# A nanobody against an archaeal MORN motif-containing protein

Target sequence: MAEDTTLARYMGKLQQINMPNGDTYAGEIEYDNFNGQGIYTFASGAKYEGQFRDGMFNGNGVYTCSSGDRYVGQFVNNMFEGVGIYIKVTGEKYEGQFRENMYHGKGTITYPNGEKDEADFKFGKAQGIGYHTFPDGDRVEVEFIDGKFKY

Starting nanobody, numbered sequentially like the target: QVQLVESGGGLVQAGGSLRLSCAVSGRTSSLALLGWFRQAPGKEREFVAGIRGFDGDTYVADSAKGRFTISRDNAKNSVYLQMDSLKPEDTALYYCAATQKLRRGFGIKPEDYSYWGQGTQVTVSS

Predicted complex (target, then binder):
């Protein structure tokens, strides 16, 4: 049975909402919108935990995809934006700047085998002069073109 | 800013099928909900089906459950409504709608949606 305590709505904007499709929300509500800290759990298994503004992910948060990939960082209007960390279930990790859900700006990809790419990113791909670290730790300057380099 | 353009409406016999398309342009990555509404003459606009932008989860109104399927093609920025086993009572102007905001329910009220298309007519003959 879905529970939505009327007293909790009055006393602190904190609510527990169970939706017919299996989604749930636990957190703050203002002016009938998700606002403030909250946890939105999708029936698919995806989840957002963090700040909401006007019904949107906005501020610091953690989004876990149904696949198990995770983003930890800043959000603007539902999008990964600003500084964050994206961790794939494979073990590949990006740390750096995001714009509109994509790697964009300074960042580092760490691969499961210990290799790294340090570069400027544009729309998800490394571009220009950066560094590649090989599994043995050897770090070389390379030029990235659409995420790839020649060595 | 988001723009929505519907297509695929037309005349079909009862029991037949149609596939409606909604081309979505603009800042589509920020959308939380996309959906289909319909309005028959003299009636209020009513929810038909919706799809969540974040995870692709869907919800279909009871009147359409088992007959209609909503889907999304992110590569083409399009949302589809596959309508099977059509009935004369499905005759209506069908609207595509979208919003950036999550709602307490799935977002089944017209006022939950910020962006609307112009509509495409579906006519089901007996």
């Amino acid at each position: 049975m879905a529970e939505d305590t009327t007293l909790a709505r009055y006393m602190g904007k904190l609510q527990q909402i169970n939706m017919p499709n299996g989604d749930t929300y636990a957190g703050e509500i203002e002016y009938d919108n998700f606002n403030g800290q909250g946890i939105y759990t999708f029936a698919s298994g995806a989840k957002y935990e963090g700040q909401f503004r006007d019904g949107m992910f906005n501020g610091n948060g953690v989004y876990t995809c149904s696949s198990g990939d995770r983003y930890v960082g800043q959000f603007v209007n539902n999008m990964f934006e600003g500084v964050g960390i994206y961790i794939k279930v494979t073990g590949e990790k990006y740390e750096g700047q995001f714009r509109e859900n994509m790697y964009h700006g300074k960042g580092t990809i760490t691969y499961p085998n210990g290799e790294k790419d340090e570069a400027d990113f544009k729309f998800g791909k490394a571009q220009g002069i950066g560094y590649h670290t090989f599994p043995d730790g050897d770090r070389v300057e390379v030029e990235f073109i659409d995420g790839k380099f020649k060595y | 800013q988001v723009q929505l353009v519907e297509s695929g409406g037309g005349l079909v016999q009862a029991g037949g099928s149609l596939r409606l398309s909604c081309a979505v342009s603009g800042r589509t990555s920020s959308l939380a909900l996309l959906g289909w509404f319909r309005q028959a003459p003299g009636k209020e606009r009513e929810f038909v089906a919706g799809i969540r932008g974040f995870d692709g989860d869907t919800y279909v109104a009871d009147s359409a459950k088992g007959r209609f399927t909503i889907s999304r093609d992110n590569a083409k920025n399009s949302v589809y409504l596959q309508m099977d086993s059509l009935k004369p009572e499905d005759t209506a102007l069908y609207y595509c709608a979208a919003t950036q905001k999550l709602r307490r329910g799935f977002g089944i009220k017209p006022e939950d949606y910020s962006y609307w298309g112009q509509g495409t007519q579906v006519t089901v003959s007996s």

All structures and outcomes here come from computational prediction and have not been tested experimentally.

## CDR3 and the target's Ile17 to Phe34 surface

With Arg27Glu/Ser30Asn/Arg103Asn/Arg104Lys, predicted affinity falls. Binder position 27 loses its salt bridge to target Glu100 and position 103 its hydrogen bond to target Asn33, while Asn30 keeps the serine's contacts. Lys104 trades a hydrogen bond to target Gln15 for a salt bridge to Asp32, which apparently does not offset the losses.

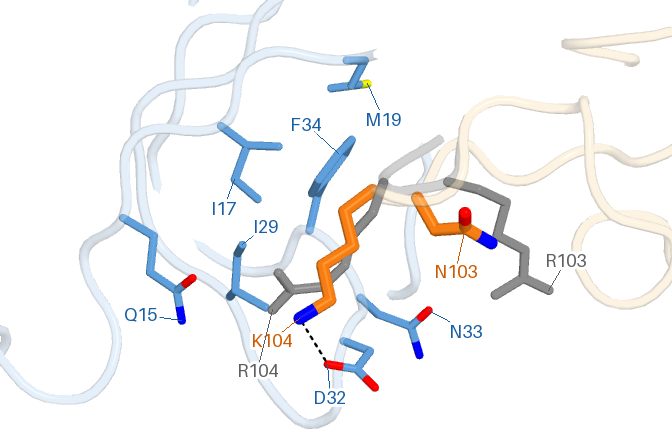
Arg104Lys and Arg103Asn near target Gln15, Asp32 and Asn33, with old side chains gray, new ones orange and target residues blue. In every panel, a dashed line is a polar contact in that particular model; the description keeps to bonds found in a majority of the models.

Ser29Asn/Asp55Phe/Arg103Tyr/Arg104Lys is expected to reduce affinity sharply. The model cannot place this mutant reliably, so its new contacts are unknown. The replaced residues met the target at Met79, Ser44, Asn33 and Gln15, and any of these disturbances could matter.

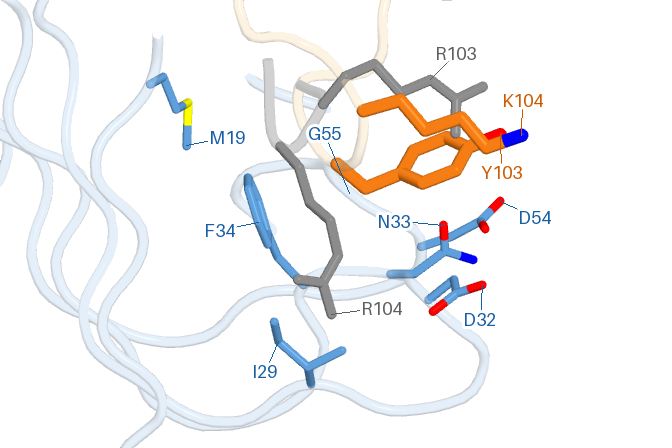
Arg103Tyr and Arg104Lys with target Asp32, Asn33 and Phe34.

For Ser30Ile/Arg104Gln, predicted affinity falls steeply, and the binding mode is again uncertain. The binder's Ser30 hydrogen-bonds through its backbone to target Asn78, an approach that a branched side chain might crowd. Glutamine at 104 lacks arginine's charge and reach.

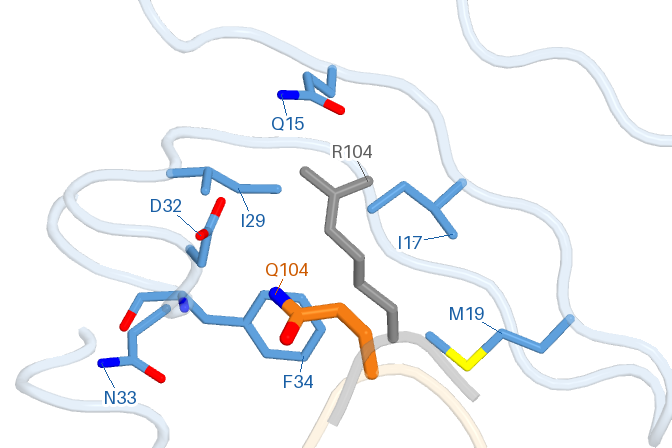
Arg104Gln, overlaid on the earlier pose, near target Gln15, Ile17 and Asp32.

Asp55Ser/Arg104Tyr also brings a large fall in predicted affinity, with no dependable complex. Binder Asp55 hydrogen-bonded to target Ser44, and Arg104 lay against target Ile17. A rigid tyrosine may be a poor substitute for a flexible chain with a charged tip.

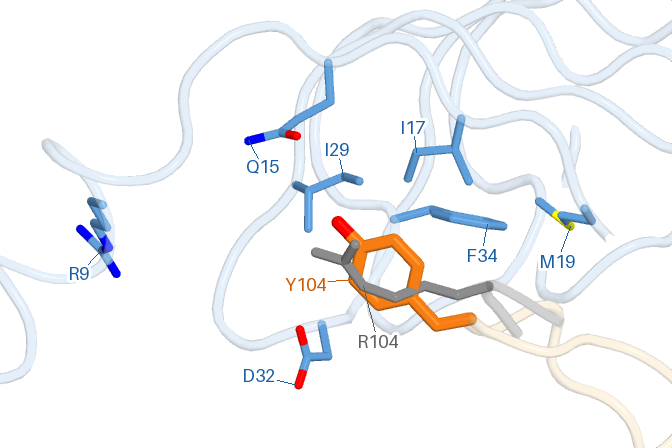
Arg104Tyr with target Gln15, Ile17 and Asp32.

## The target's Ser44 edge and aromatic patch

Ala32His/Asp55Met is expected to reduce affinity greatly, and the model settles on no clear arrangement. Both edits add bulk to the binder, one where alanine only grazed target Asn78, the other in place of the carboxylate that bonded to target Ser44.

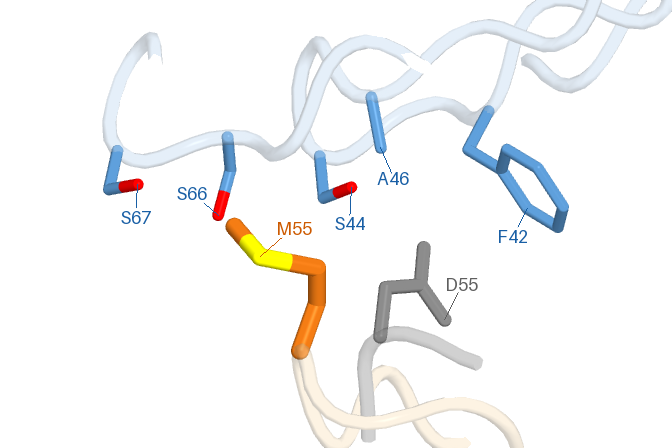
Asp55Met, overlaid on the earlier pose, beside target Phe42, Ser44 and Ala46.

Predicted affinity falls heavily with Lys101Ile/Leu102Lys, which yields no trustworthy pose. Binder Lys101 paired with target Asp54, while Leu102 nestled against target Phe34, Tyr40 and Phe57 and made a backbone hydrogen bond to target Gly55. The mutant probably inverts the chemistry needed, offering hydrocarbon to an acid and charge to an aromatic patch.

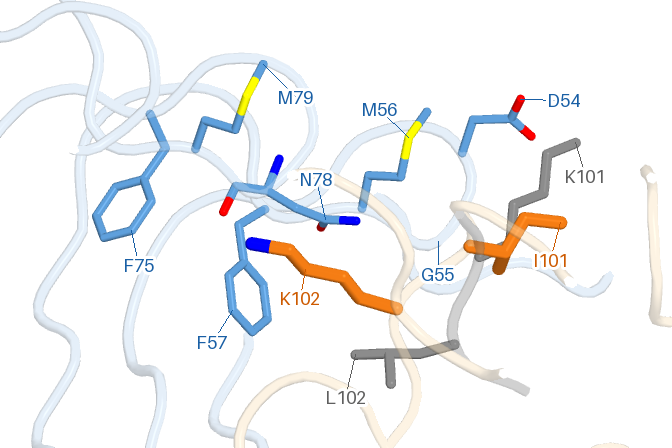
Leu102Lys and Lys101Ile, overlaid on the earlier pose, near target Asp54, Gly55 and Phe57.

Arg27Thr/Arg52Tyr/Phe54Met/Arg104Lys is expected to reduce affinity. The binder loses its salt bridges to target Glu100 and Asp23, though Tyr52 still hydrogen-bonds to the latter. Met54 keeps target Phe57 and reaches Tyr63 and Phe80, but leaves Phe42, perhaps sacrificing useful aromatic packing. Lys104 again exchanges target Gln15 for Asp32.

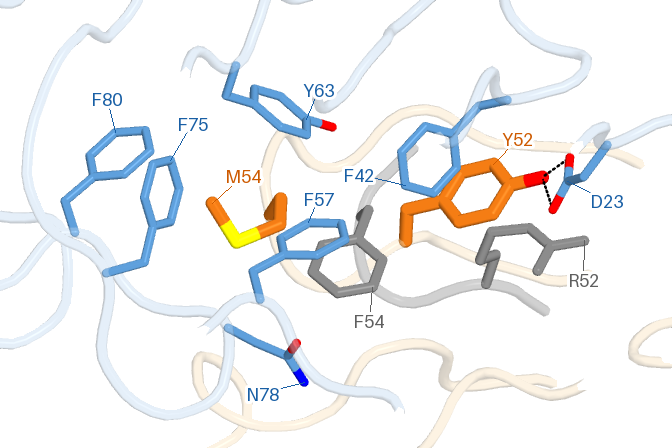
Phe54Met and Arg52Tyr among target Asp23, Phe42, Phe57 and Tyr63.

With Arg52Lys/Leu102Ile/Arg104Glu, predicted affinity falls. Binder Lys52 preserves the salt bridge to target Asp23, and Ile102 retains the leucine's contacts. Glu104, however, sits close to target Asp32, making repulsion between like charges a plausible cause.

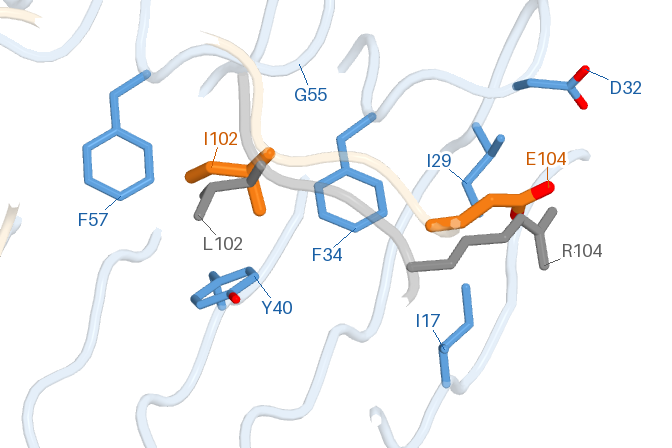
Leu102Ile and Arg104Glu with target Asp32, Phe34, Tyr40 and Phe57.

## CDR2 and the rim of the site

Arg27Tyr/Arg52Lys leaves predicted affinity about the same, so the starting nanobody remains the best design so far. Binder Lys52 still pairs with target Asp23, but the salt bridges to target Glu100 and Asp54 disappear, as does the hydrogen bond to Asn33. These polar contacts seem dispensable, so losing Glu100 probably does not explain the earlier falls by itself.

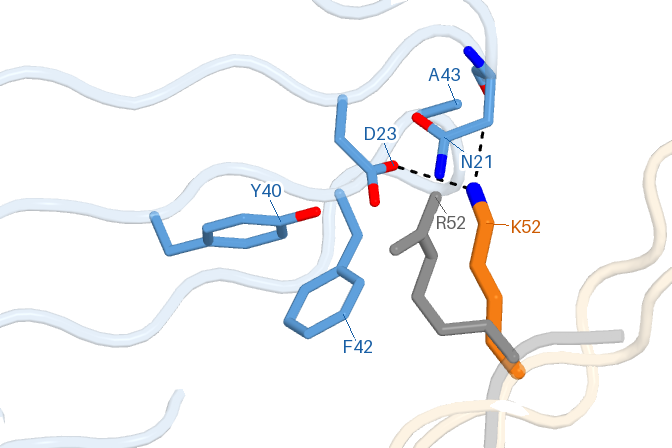
Arg52Lys near target Asn21, Asp23 and Phe42.

With Ser29Ala/Arg52Ala/Asp57Ser/Lys101Arg, predicted affinity rises, and this becomes the best design so far. Binder Ala29 still touches target Met79, but Ala52 gives up the Asp23 salt bridge, and Arg101 rests against target Asp54 without forming one. Ser57 only brushes target Ser44, while the unedited binder Tyr59 gains contact with target Pro20 and Asn21. Smaller side chains may let CDR2 settle closer, though no single edit can take the credit.

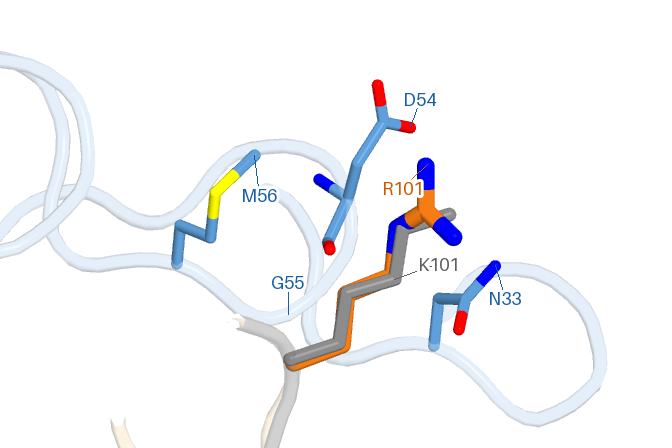
Lys101Arg beside target Asp54, Gly55 and Met56.

Ser30Val/Phe54Ile/Asp55Thr is expected to reduce affinity markedly, leaving the docking uncertain. All three edits put β-branched side chains close to the binder's backbone. Isoleucine also cannot reproduce the flat ring that binder Phe54 laid against target Phe42 and Phe57.

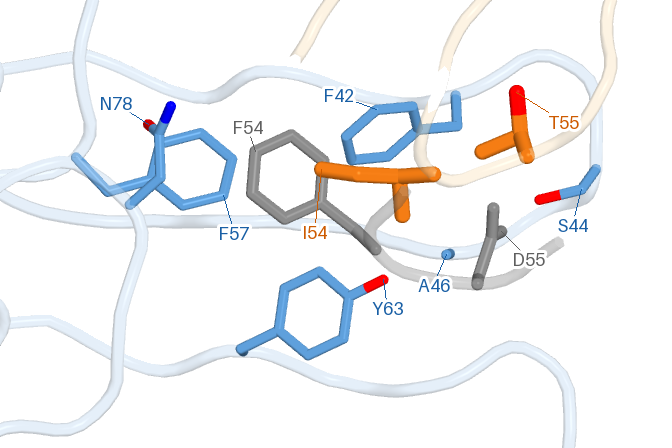
Phe54Ile and Asp55Thr with target Phe42, Ser44 and Phe57.

Asp55Gly/Gln100Ser/Gly105Asn is expected to enhance affinity, and all three edits are carried forward. Where the aspartate bonded to target Ser44, binder Gly55 uses its backbone to bond to both Ser44 and Tyr63. Nearby, binder Ala52 now meets target Phe42, and Ser57 hydrogen-bonds to target Asp23 and the Ala43 backbone. Contacts at binder positions 100 and 105 are unchanged, which suggests that the gain comes from glycine letting CDR2 lie closer.

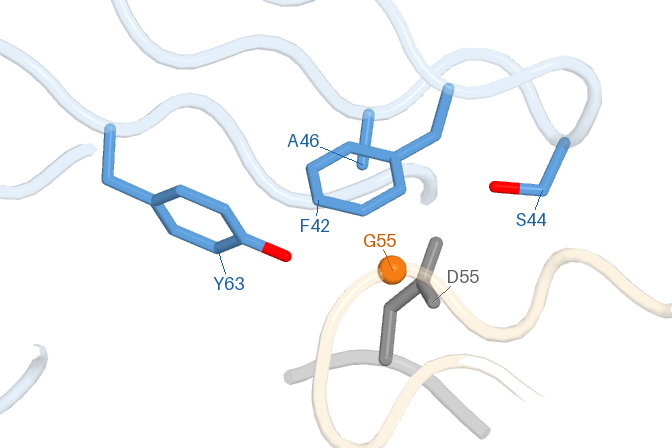
Asp55Gly near target Phe42, Ser44 and Tyr63.

## Where CDR2 and CDR3 meet the target

Arg27Tyr/Ala32Pro/Arg101Lys/Leu102Gly produces a steep fall in predicted affinity and no reliable placement. Binder Tyr27 and Lys101 have been tolerated before, so the other edits are likelier causes. Gly102 removes the side chain that filled the target's aromatic patch, and Pro32 may distort CDR1.

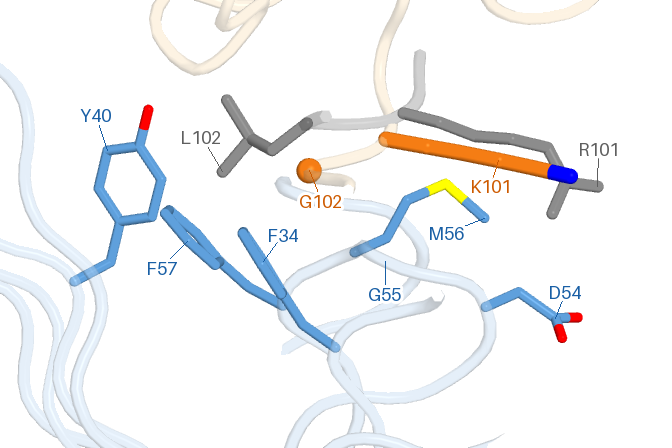
Leu102Gly and Arg101Lys with target Phe34, Tyr40, Asp54 and Phe57.

Predicted affinity rises with Thr58Ser/Arg103Lys, which takes over as the best design so far. Both old residues made only glancing contact in the preceding best. Now the backbone of binder Ser58 bonds to target Asn21, and Lys103 hydrogen-bonds to target Asn33. Binder Ser57 also gains target Phe42, and Phe106 gains Asp23, so either edit may help the loops seat.

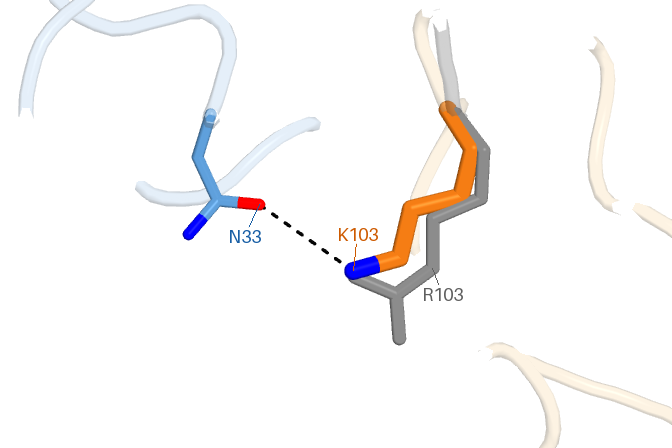
Arg103Lys with target Asn33.

Ala29Leu/Gly55Ala/Tyr59Arg/Leu102Val is expected to reduce affinity severely, with no well-defined complex. The binder gains bulk beside target Met79 and Ser44, loses the ring lying on target Pro20 and Asn21, and offers a shorter side chain to the aromatic patch. Their separate effects cannot be untangled.

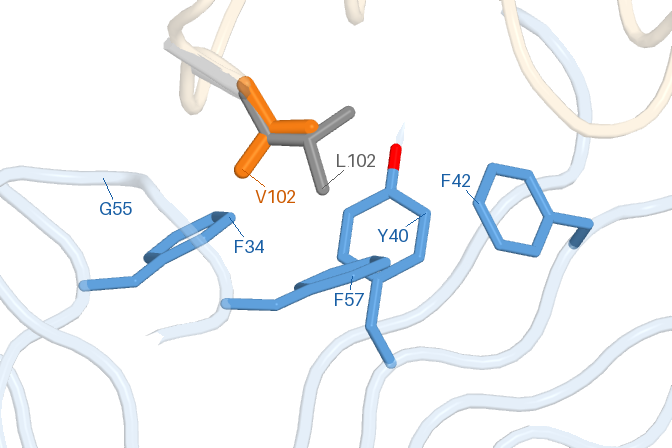
Leu102Val with target Phe34, Tyr40 and Phe57.

With Gly55Phe/Ser58Thr, predicted affinity falls sharply. Binder Phe55 touches target Cys65 but loses the backbone bonds to Ser44 and Tyr63, and Thr58 loses the bond to target Asn21. Binder Phe54 also comes away from target Phe42 and Phe57. Since Thr58 was present in earlier improved designs, the new ring probably does most of the damage by prying CDR2 off the surface.

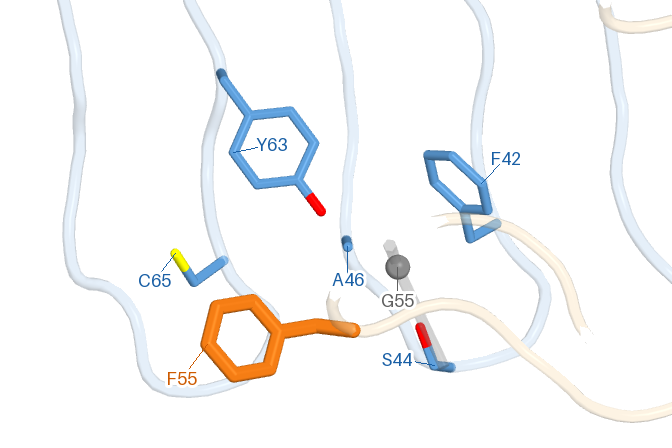
Gly55Phe near target Ser44, Tyr63 and Cys65.

## The whole interface

The best design overall is the Thr58Ser/Arg103Lys mutant, which also carries Ser29Ala/Arg52Ala/Asp57Ser/Lys101Arg and Asp55Gly/Gln100Ser/Gly105Asn. Its interface is modelled with confidence, and its predicted affinity is far above that of the starting nanobody.

Final sequence: QVQLVESGGGLVQAGGSLRLSCAVSGRTASLALLGWFRQAPGKEREFVAGIAGFGGSSYVADSAKGRFTISRDNAKNSVYLQMDSLKPEDTALYYCAATSRLKRNFGIKPEDYSYWGQGTQVTVSS

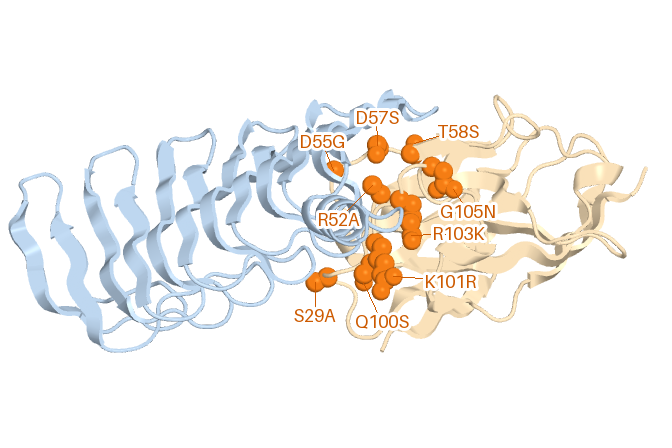
The whole final complex, with the target pale blue, the binder pale orange and side chains that differ from the start as orange spheres.

The predictions favor a hydrophobic center, with binder Leu102 against target Phe34, Tyr40 and Phe57, and binder Phe54 against target Phe42 and Phe57. Around it they favor small CDR2 residues: Ala52, Gly55, Ser57 and Ser58 accompany close hydrogen bonding to target Asn21, Asp23, Ser44 and Tyr63, with binder Tyr59 resting on Pro20. Binder Ser30 and Ser100 hold target Asn78 through their backbones.

In CDR3, long basic side chains are favored: Arg101 by target Asp54, Lys103 by Asn33, and Arg104, which in the final model lies on Ile17 and Phe34 and pairs with Asp32. Every mutant replacing Arg104 or Leu102 loses predicted affinity, although neither is ever changed alone. The salt bridges from binder positions 27, 52 and 101 appear optional. The predictions argue against bulk at binder position 55, β-branching at 30, a charged or shortened side chain at 102, and an acid facing the target's Asp32.